Student: The target is a DUF7793 domain-containing protein, with this sequence: MDDLNSKQPKLETDFATLEIDDDGIIHVKGKEGADVTKKDFKLLENWLTKLNLKKQIIFADRSQSYSHTFDAQKMLMNKKDITALAMFVTTPVKLELAEMAKDVYLRNFPVKVFTDKKEAIEWLRTFL

The starting binder is a nanobody: QVQLQESGGGLVQAGGSLRLSCVASGRDFSEDQMVWFRQAPGKERKFVAAILATKISYAESVKGRFTISRDNAKNTVHLQMNSLKPEDTAVYYCHSNNFLSFAEYWGKGTQVTVSS

In silico complex, binder last:
Amino acid sequence: MDDLNSKQPKLETDFATLEIDDDGIIHVKGKEGADVTKKDFKLLENWLTKLNLKKQIIFADRSQSYSHTFDAQKMLMNKKDITALAMFVTTPVKLELAEMAKDVYLRNFPVKVFTDKKEAIEWLRTFL
Amino acid sequence: QVQLQESGGGLVQAGGSLRLSCVASGRDFSEDQMVWFRQAPGKERKFVAAILATKISYAESVKGRFTISRDNAKNTVHLQMNSLKPEDTAVYYCHSNNFLSFAEYWGKGTQVTVSS
């Protein structure tokens, strides 16, 4: 499938935007007020699978608020094909909350939380 | 649809105690990070306390005086507020988020007023 759509860099949905940058880093930004379901998460997973990426290196932009259903949370908590995840948050309180939670939810791969996008991308580039 | 409903606010003298409750509905919240924020008149909304699984965090201004807890069977989070000060006067908001921080839910708030 990679030879059919290996250069599709963007997916726009009702709940999130995903883009692949020139380095192959996946940029995810959830839409304000979205409630990401198991079906929605599976749609994202299927899209990423079609891209046939060798590594899933993810920059998650948390500047907007949205949620996951219980089943979708379980899918992400159990995901093991992520190489690294950087989370961008906009306030020190969100940083503290994310730091508190990452070891509870995301134990299968490196996760780091940032308040600076440039630092997040620099950290992710170390996994290329 | 997710809903958060706070209760237990009121008027209390300095040194007194109040217990706030936040009942969540629309799904199971046992895996969510639950947070209390407060907002004094004319000020920004500020963090008070958070609970996720066994981890708990407090704002420095409330450590030792406030205790957050949760009852997953009732989808409820509590804030026990002791040794209240006039500076604790605010609308207290219940907040729910997933660690993935893709959305946040807010209650409508409950007023706490601490008189000298």
């Amino acid at each position: 499938m990679d030879d059919l759509n290996s250069k599709q860099p963007k997916l726009e949905t009702d709940f999130a935007t995903l883009e692949i940058d020139d380095d192959g880093i996946i940029h995810v930004k959830g839409k304000e007020g979205a409630d990401v379901t198991k079906k929605d998460f599976k749609l994202l997973e299927n899209w990423l699978t079609k891209l046939n990426l060798k590594k899933q290196i993810i920059f998650a932009d948390r500047s907007q608020s949205y949620s996951h259903t219980f089943d979708a949370q379980k899918m992400l908590m159990n995901k093991k094909d992520i190489t690294a995840l950087a989370m961008f948050v906009t306030t020190p309180v969100k940083l503290e909350l994310a730091e508190m939670a990452k070891d509870v939810y995301l134990r299968n791969f490196p996760v780091k939380v940032f308040t600076d996008k440039k630092e997040a991308i620099e950290w992710l580039r170390t996994f290329l | 649809q997710v809903q958060l409903q706070e209760s237990g606010g009121g008027l209390v003298q300095a040194g007194g105690s109040l217990r706030l409750s936040c009942v969540a509905s629309g799904r199971d919240f046992s895996e969510d990070q639950m947070v209390w924020f407060r907002q004094a008149p004319g000020k920004e909304r500020k963090f008070v306390a958070a609970i996720l699984a066994t981890k708990i965090s407090y704002a420095e201004s409330v450590k030792g005086r406030f205790t957050i807890s949760r009852d997953n069977a009732k989808n409820t989070v509590h804030l026990q507020m002791n040794s209240l000060k006039p500076e604790d006067t605010a609308v207290y908001y219940c907040h729910s988020n997933n660690f993935l921080s893709f959305a946040e839910y807010w209650g409508k708030g409950t007023q706490v007023t601490v008189s000298s």

Where do they meet?

Tutor: The nanobody's CDR1 and CDR2 loops and part of its framework cover a target helix bearing Val93, Leu97 and Met100. CDR3 reaches between that helix and the target loop carrying Arg62, Ser67 and His68. Numbering is sequential along each chain, with no antibody scheme. Every structure and change in binding here comes from computation, and none is confirmed experimentally.

Student: Step 1 is p.Arg27Leu/p.Lys55Gly/p.Leu100Asn/p.Phe102Met. What happens?

Tutor: Computed binding goes down. Originally, binder Lys55 forms a salt bridge with target Asp103, while CDR3's Leu100 touches target Leu106 and its Phe102 lies along the target's Arg62 loop. The variant cannot be placed reliably, so its contacts are unknown, but glycine cannot make that bridge and asparagine offers less hydrophobic surface than leucine.

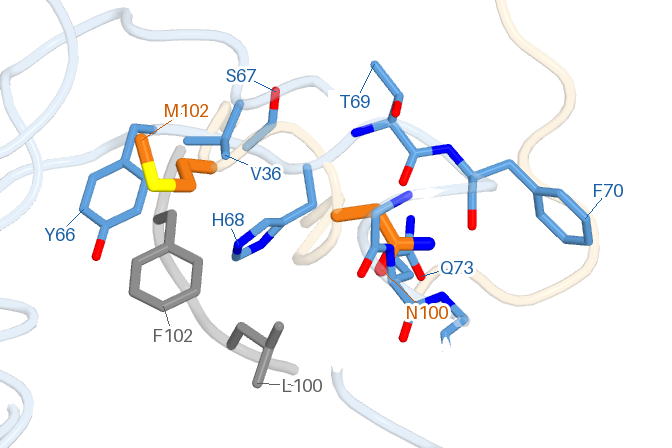
Mutations p.Phe102Met/p.Leu100Asn are laid onto the earlier pose near target Tyr66, His68 and Gln73, with old side chains gray, new ones orange and target residues blue. Each close-up shows one of several predicted models, with close polar atoms joined by dashes; a bond that most other predictions lack is treated as absent in the text.

Student: And step 2, p.Glu31Tyr/p.Phe99Leu/p.Leu100Gln/p.Tyr105His?

Tutor: It is a poorer predicted binder than the start. CDR3's Phe99 normally sits in a pocket that includes target Met87, Ala98, Ala101 and Tyr105. Leucine may fill it less well, though with several mutations and no dependable pose, that is only an inference.

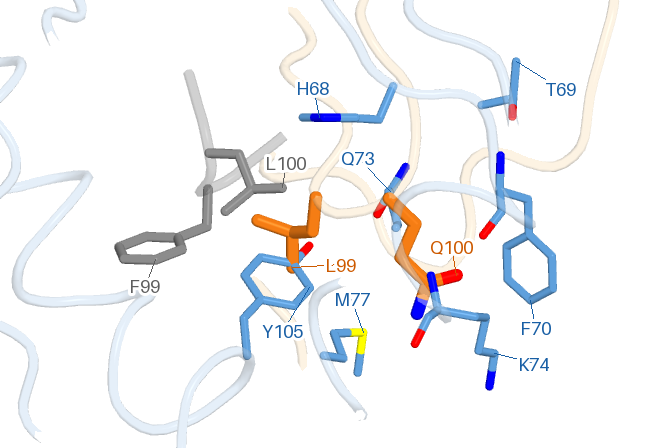
Mutations p.Phe99Leu/p.Leu100Gln are overlaid on the earlier pose beside target Gln73, Met77 and Tyr105.

Student: What does p.Ser57Ile/p.Phe99Val do in step 3?

Tutor: It underperforms in silico, and its placement is uncertain. Isoleucine lacks the hydroxyl that lets CDR2's Ser57 hydrogen-bond to target Glu96, and valine has much less reach than phenylalanine. Either loss could matter.

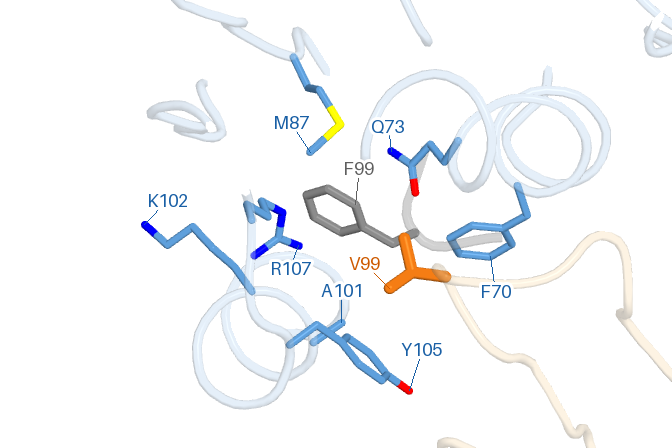
Mutation p.Phe99Val appears with target Met87, Ala101 and Tyr105.

Student: Step 4 brings p.Arg27Asn/p.Glu31Val/p.Val35Phe/p.Glu104His.

Tutor: This is expected to be a weaker binder. Binder Arg27 and Glu104 only graze the target, whereas Val35 in CDR1 rests against target Leu97. A phenyl ring might crowd that contact, but no trustworthy structure shows it.

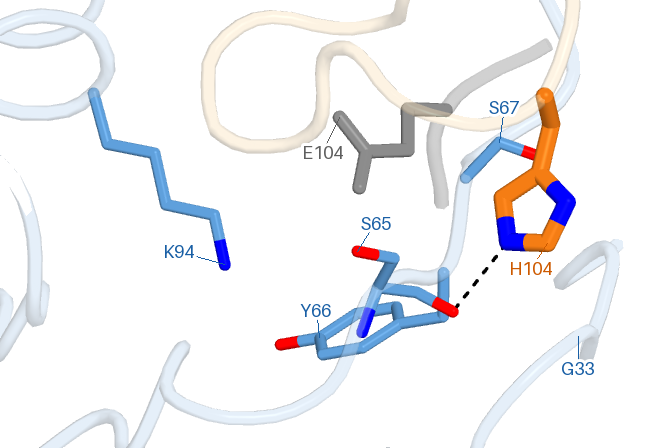
Mutation p.Glu104His is shown near target Ser65, Tyr66 and Lys94.

Student: How about step 5, p.Leu52Phe/p.Ala53Ile/p.Phe99Tyr/p.Leu100Asn?

Tutor: The combination is predicted to be harmful. CDR2's Leu52 already fits against target Met100, Ala101 and Val104, so a ring may be too bulky there. Both CDR3 mutations also bring polar groups to largely nonpolar contacts. With the pose unresolved, these remain guesses.

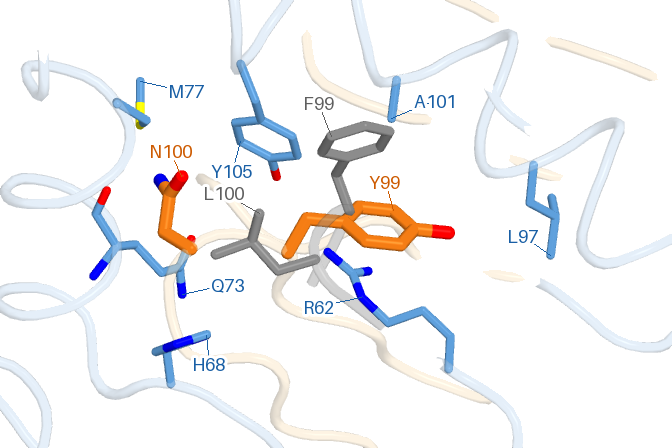
Mutations p.Phe99Tyr/p.Leu100Asn are set on the earlier pose among target Gln73, Met77, Ala101 and Tyr105.

Student: Step 6 is p.Asp32Leu/p.Asn98Asp/p.Phe99Glu/p.Leu100Ile.

Tutor: Computed binding drops, and no clear pose emerges. In the running best, binder Asn98 hydrogen-bonds to target Gln73, next to the pocket-filling Phe99. Making both acidic probably costs something, since carboxylates are hard to remove from water.

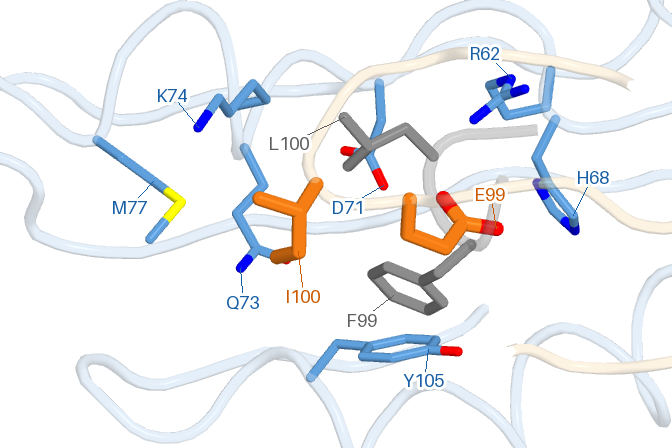
Mutations p.Phe99Glu/p.Leu100Ile are drawn with target Arg62, Gln73 and Tyr105.

Student: And p.Phe102Met/p.Tyr105Val in step 7?

Tutor: The pair is predicted to be harmless but no gain, so the start remains the running best. Binder Phe102 touches target Arg62, Tyr66, Ser67 and His68, with a backbone hydrogen bond to Ser67; methionine keeps only Tyr66. Binder Val105 loses the tyrosine's contact with target Ser67. Those CDR3 rings therefore seem dispensable.

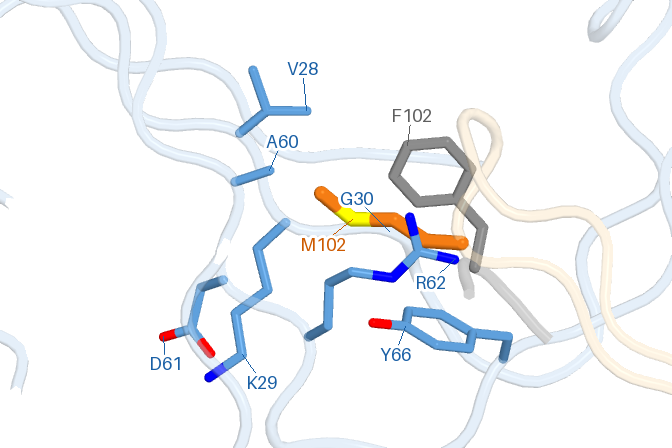
Mutation p.Phe102Met is seen beside target Arg62 and Tyr66.

Student: What about step 8, p.Asp32Met/p.Ala50Ile/p.Lys55Tyr/p.Asn98His?

Tutor: It is a poorer predicted binder, with no settled pose. Binder Ala50 lies against target Met100, where isoleucine may not fit. Tyrosine cannot keep the salt bridge to target Asp103, and histidine may disturb the hydrogen bond to target Gln73.

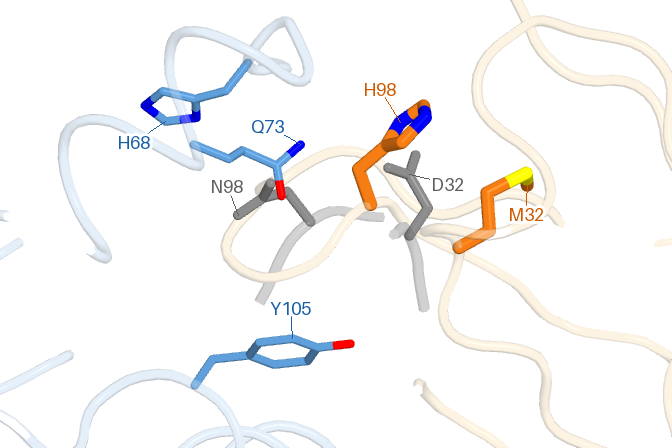
Mutations p.Asn98His/p.Asp32Met appear with target His68, Gln73 and Tyr105.

Student: Step 9 is p.Glu31Gln/p.Ser57Asn/p.Leu100Phe/p.Phe102Leu.

Tutor: Computed binding goes up, and this becomes the running best. The pose shifts. Where binder Leu100 touches target Leu106, Phe100 reaches target His68, Gln73, Leu76, Met77 and Tyr105, and adds a backbone hydrogen bond to His68. Binder Asn57 trades serine's bond to target Glu96 for contact with target Met100. Binder Gln31 retains a backbone bond to target Tyr105, and Leu102 keeps only target Arg62. The new ring's broad packing is a plausible source of the gain, but no variant isolates it.

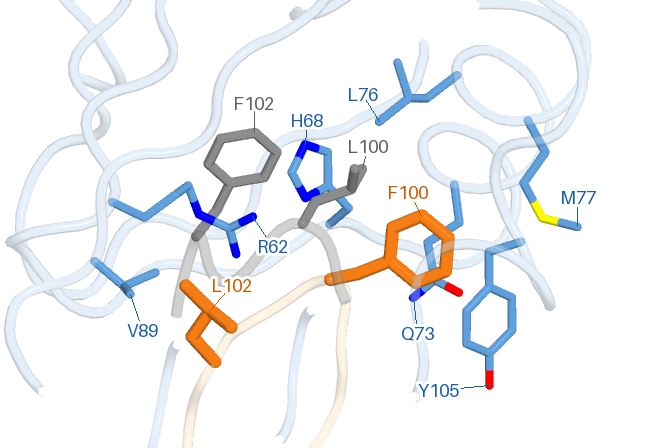
Mutations p.Leu100Phe/p.Phe102Leu are shown among target Arg62, His68, Leu76 and Met77.

Student: From there, what does step 10, p.Ala53Leu/p.Lys55Arg, do?

Tutor: It outperforms the running best in silico, so both CDR2 mutations carry forward. Binder Ala53 has no steady contact, while leucine brushes target Val104 and Tyr105. Binder Lys55, by now hydrogen-bonded to the backbone of target Met100, gives way to an arginine leaning on target Val104. Binder Ala50 also regains a contact with target Met100 lost in step 9. Longer side chains may cover this hydrophobic patch better.

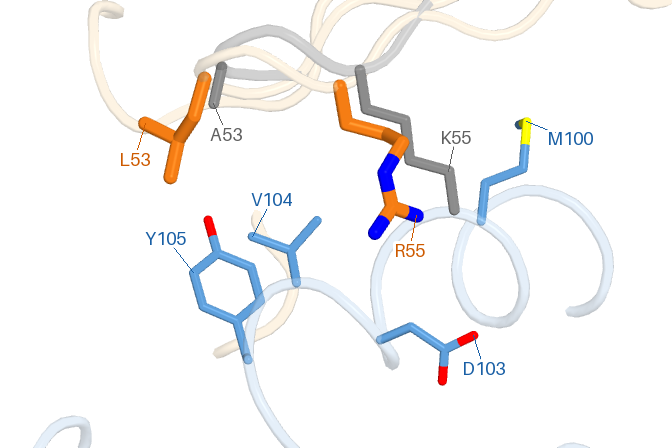
Mutations p.Lys55Arg/p.Ala53Leu are drawn beside target Met100, Asp103, Val104 and Tyr105.

Student: Step 11 tries p.Gln31Asn/p.Leu52Trp/p.Asn97Thr/p.Phe99Met.

Tutor: Computed binding falls sharply, leaving no credible pose. Tryptophan may overfill the space binder Leu52 occupies against target Ala101, Val104 and Tyr105. Methionine, though hydrophobic, lacks the flat ring that binder Phe99 presents to its pocket.

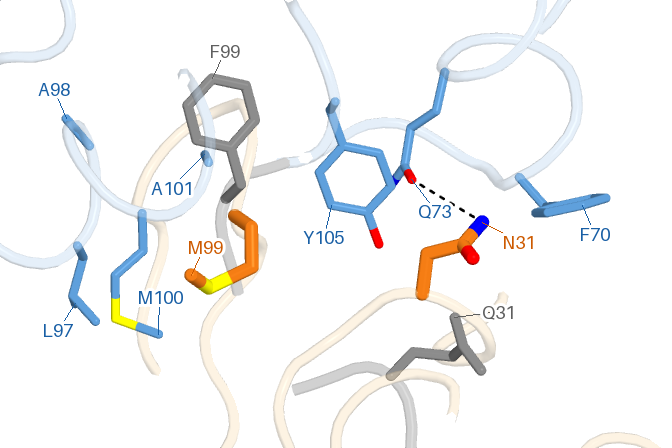
Mutations p.Phe99Met/p.Gln31Asn appear near target Ala98, Ala101 and Tyr105.

Student: And step 12, p.Asn57Ser/p.Ser101Gly?

Tutor: It is expected to be a much weaker binder. In the running best, binder Asn57 touches target Met100, and CDR3's Ser101 touches target Ser67. Both side chains shrink, but the variant's position is too uncertain to show which matters.

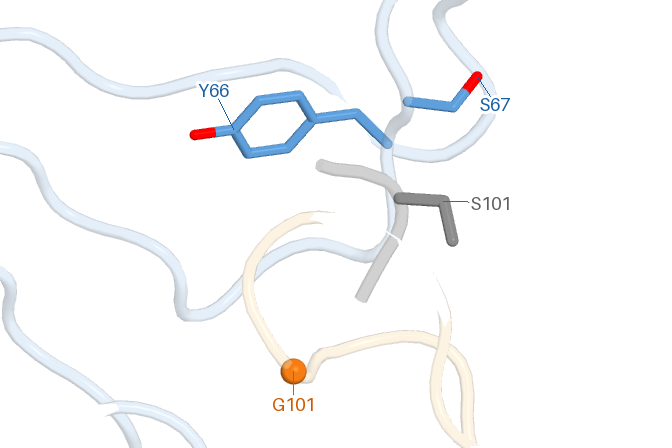
Mutation p.Ser101Gly is superimposed on the earlier pose by target Tyr66 and Ser67.

Student: Step 13 is p.Asn57Ser/p.Asn97Glu.

Tutor: This underperforms badly in silico. Binder Asn97 only skims target Leu97, whereas Glu97 forms a salt bridge with target Lys94; binder Arg55 gains another with target Asp103. However, binder Ser57 scarcely reaches target Met100, and framework Phe37 and Phe47 lose target Leu97 and Met100 respectively. The salt bridges apparently fail to repay the lost packing.

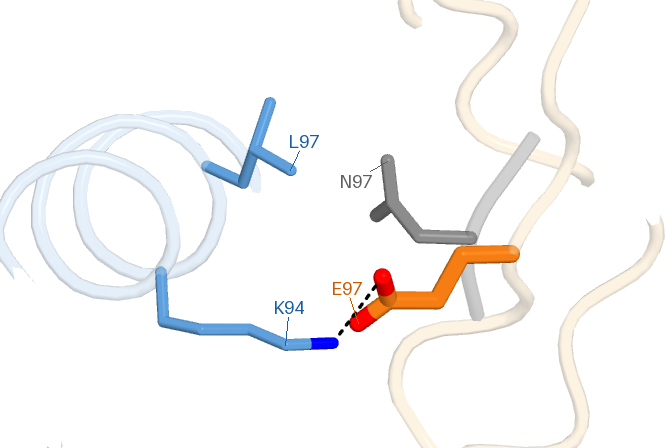
Mutation p.Asn97Glu is shown with target Lys94 and Leu97.

Student: What comes of p.Phe100Met/p.Ser101Gly in step 14?

Tutor: A far poorer predicted binder, whose contacts cannot be assigned. Binder Phe100 lies against target Gln73, Met77 and Tyr105, and a flexible methionine may cover them less well. The neighbouring glycine could contribute too.

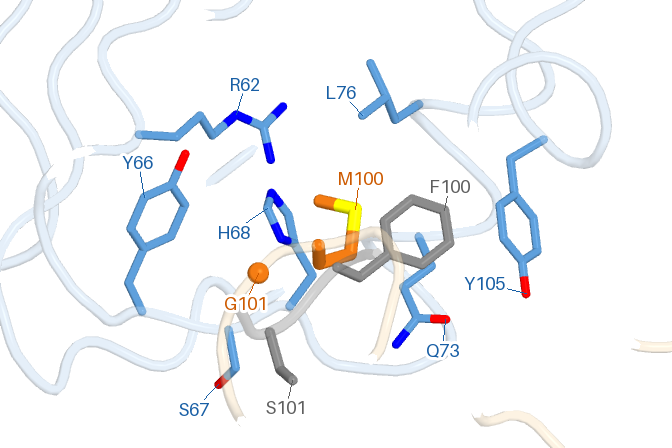
Mutations p.Phe100Met/p.Ser101Gly are laid onto the earlier pose near target Ser67, His68, Gln73 and Tyr105.

Student: Step 15 brings p.Asn97His/p.Phe99Leu/p.Ser101Thr/p.Leu102Lys.

Tutor: These CDR3 mutations are together predicted to be very harmful. The binder again loses its Phe99 ring, and lysine puts a positive charge where Leu102 meets target Arg62 and Tyr66. Poor filling and repulsion are both plausible, though there is no reliable pose to check.

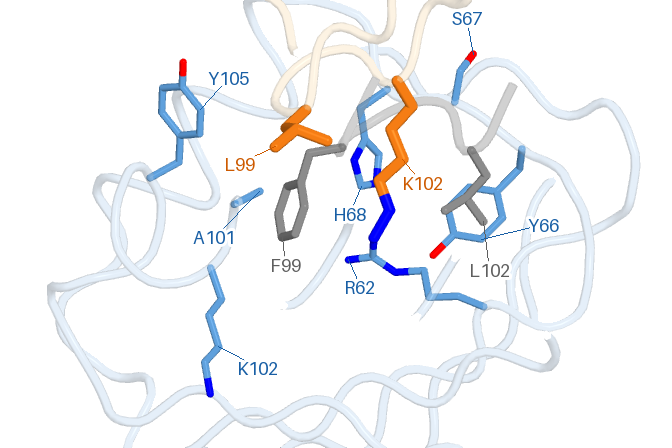
Mutations p.Phe99Leu/p.Leu102Lys appear with target Arg62, Tyr66, Ala101 and Tyr105.

Student: And step 16, p.Asn97Glu/p.Ser101Gly?

Tutor: The pair is predicted to be helpful and joins the running best. Binder Glu97 now rests on target Leu97, which asparagine only skims. Binder Gly101 exchanges serine's contact with target Ser67 for a backbone hydrogen bond to target Arg62. The pose shifts: binder Arg27 reaches target Phe70, and binder Phe100 occupies the pocket around target Met87 and Ala101 previously held by Phe99. Glycine's backbone freedom may permit this rearrangement.

Each mutation also appears alongside p.Asn57Ser, in step 12 or 13, which points to that reversion as the liability there. Alternatively, the two may help only together.

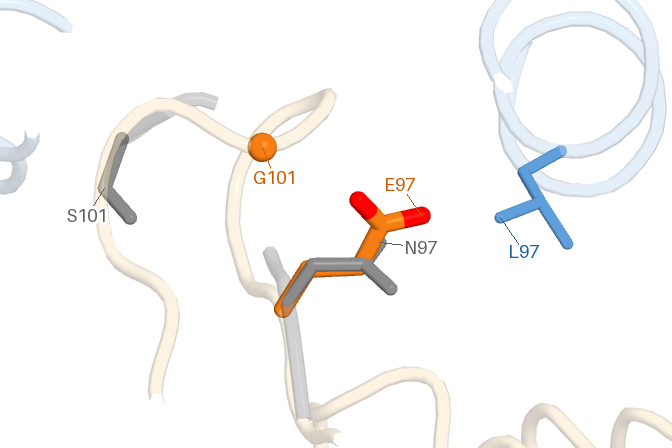
Mutations p.Ser101Gly/p.Asn97Glu are shown with target Leu97, the old binder laid onto the new pose.

Student: Step 17 is p.Ala50Met/p.Leu53Arg/p.Arg55Leu/p.Phe100Ala.

Tutor: Computed binding goes down steeply, without a convincing pose. Alanine would leave most of binder Phe100's pocket empty. In CDR2, Ala50 and Arg55 contact target Met100 and Leu53 contacts target Val104, so altered bulk and charge there may add to the cost.

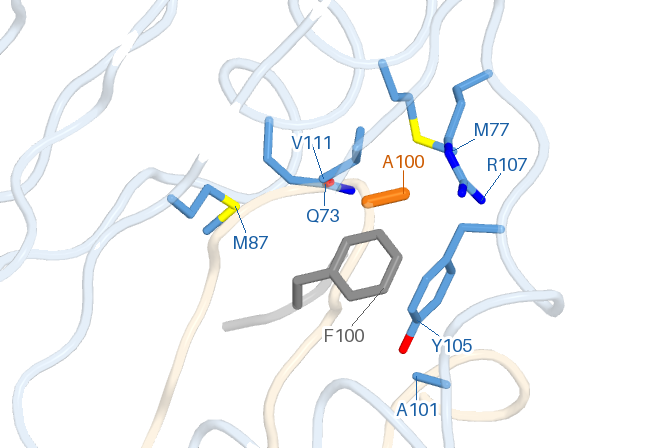
Mutation p.Phe100Ala is overlaid on the earlier pose among target Met87, Ala101, Tyr105 and Val111.

Student: What about step 18, p.Asp32Leu/p.Val35Thr?

Tutor: A much weaker binder is expected. In CDR1, Asp32 only grazes target Tyr105, while Val35 sits against target Leu97. Threonine would bring a hydroxyl to that nonpolar contact, but the variant's placement is unknown, and these modest contacts do not fully explain so large a loss.

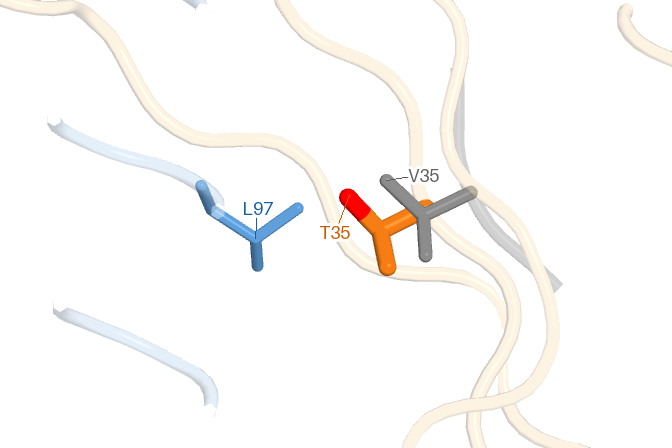
Mutation p.Val35Thr is drawn next to target Leu97.

Student: Which design comes out best overall?

Tutor: The one from step 16, a far better predicted binder than the start, with a confidently modelled interface. It carries p.Glu31Gln/p.Ala53Leu/p.Lys55Arg/p.Ser57Asn/p.Asn97Glu/p.Leu100Phe/p.Ser101Gly/p.Phe102Leu.

Its sequence is: QVQLQESGGGLVQAGGSLRLSCVASGRDFSQDQMVWFRQAPGKERKFVAAILLTRINYAESVKGRFTISRDNAKNTVHLQMNSLKPEDTAVYYCHSENFFGLAEYWGKGTQVTVSS

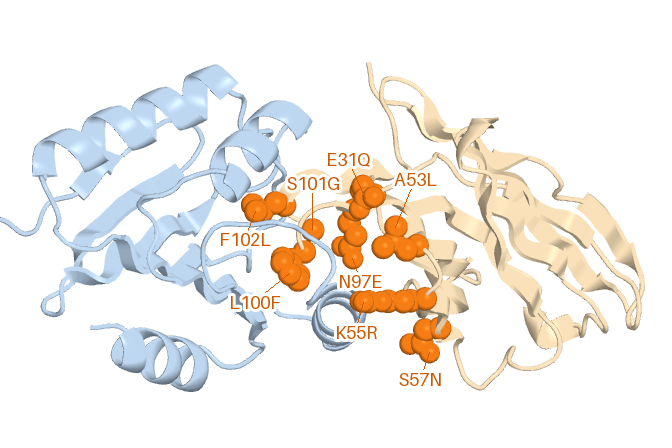
The whole final complex shows the target pale blue and the binder pale orange, with side chains that differ from the start as orange spheres.

Student: So what does this target want from a binder?

Tutor: The predictions favor adjacent phenylalanines in CDR3. Binder Phe100 fills the pocket lined by target Met87, Ala98, Ala101, Val111 and Val113, while binder Phe99 covers target Leu76, Met77 and Phe109. Around them, the binder does best with Glu97 and Gly101 together. Its position 102 needs no ring: leucine there touches target Leu76 and Met87 and bonds through its backbone to target Ser67 and His68.

Along the target's Leu97, Met100 and Val104, the predictions favor close packing from binder Val35, Ala50, Leu52 and Leu53, flanked by Arg55 and Asn57. They disfavor variants that replace either phenylalanine, enlarge binder positions 35, 50 or 52, make 35 polar, or return 57 to serine, even when new salt bridges form. Since every step combines mutations, these preferences for individual positions remain inferences.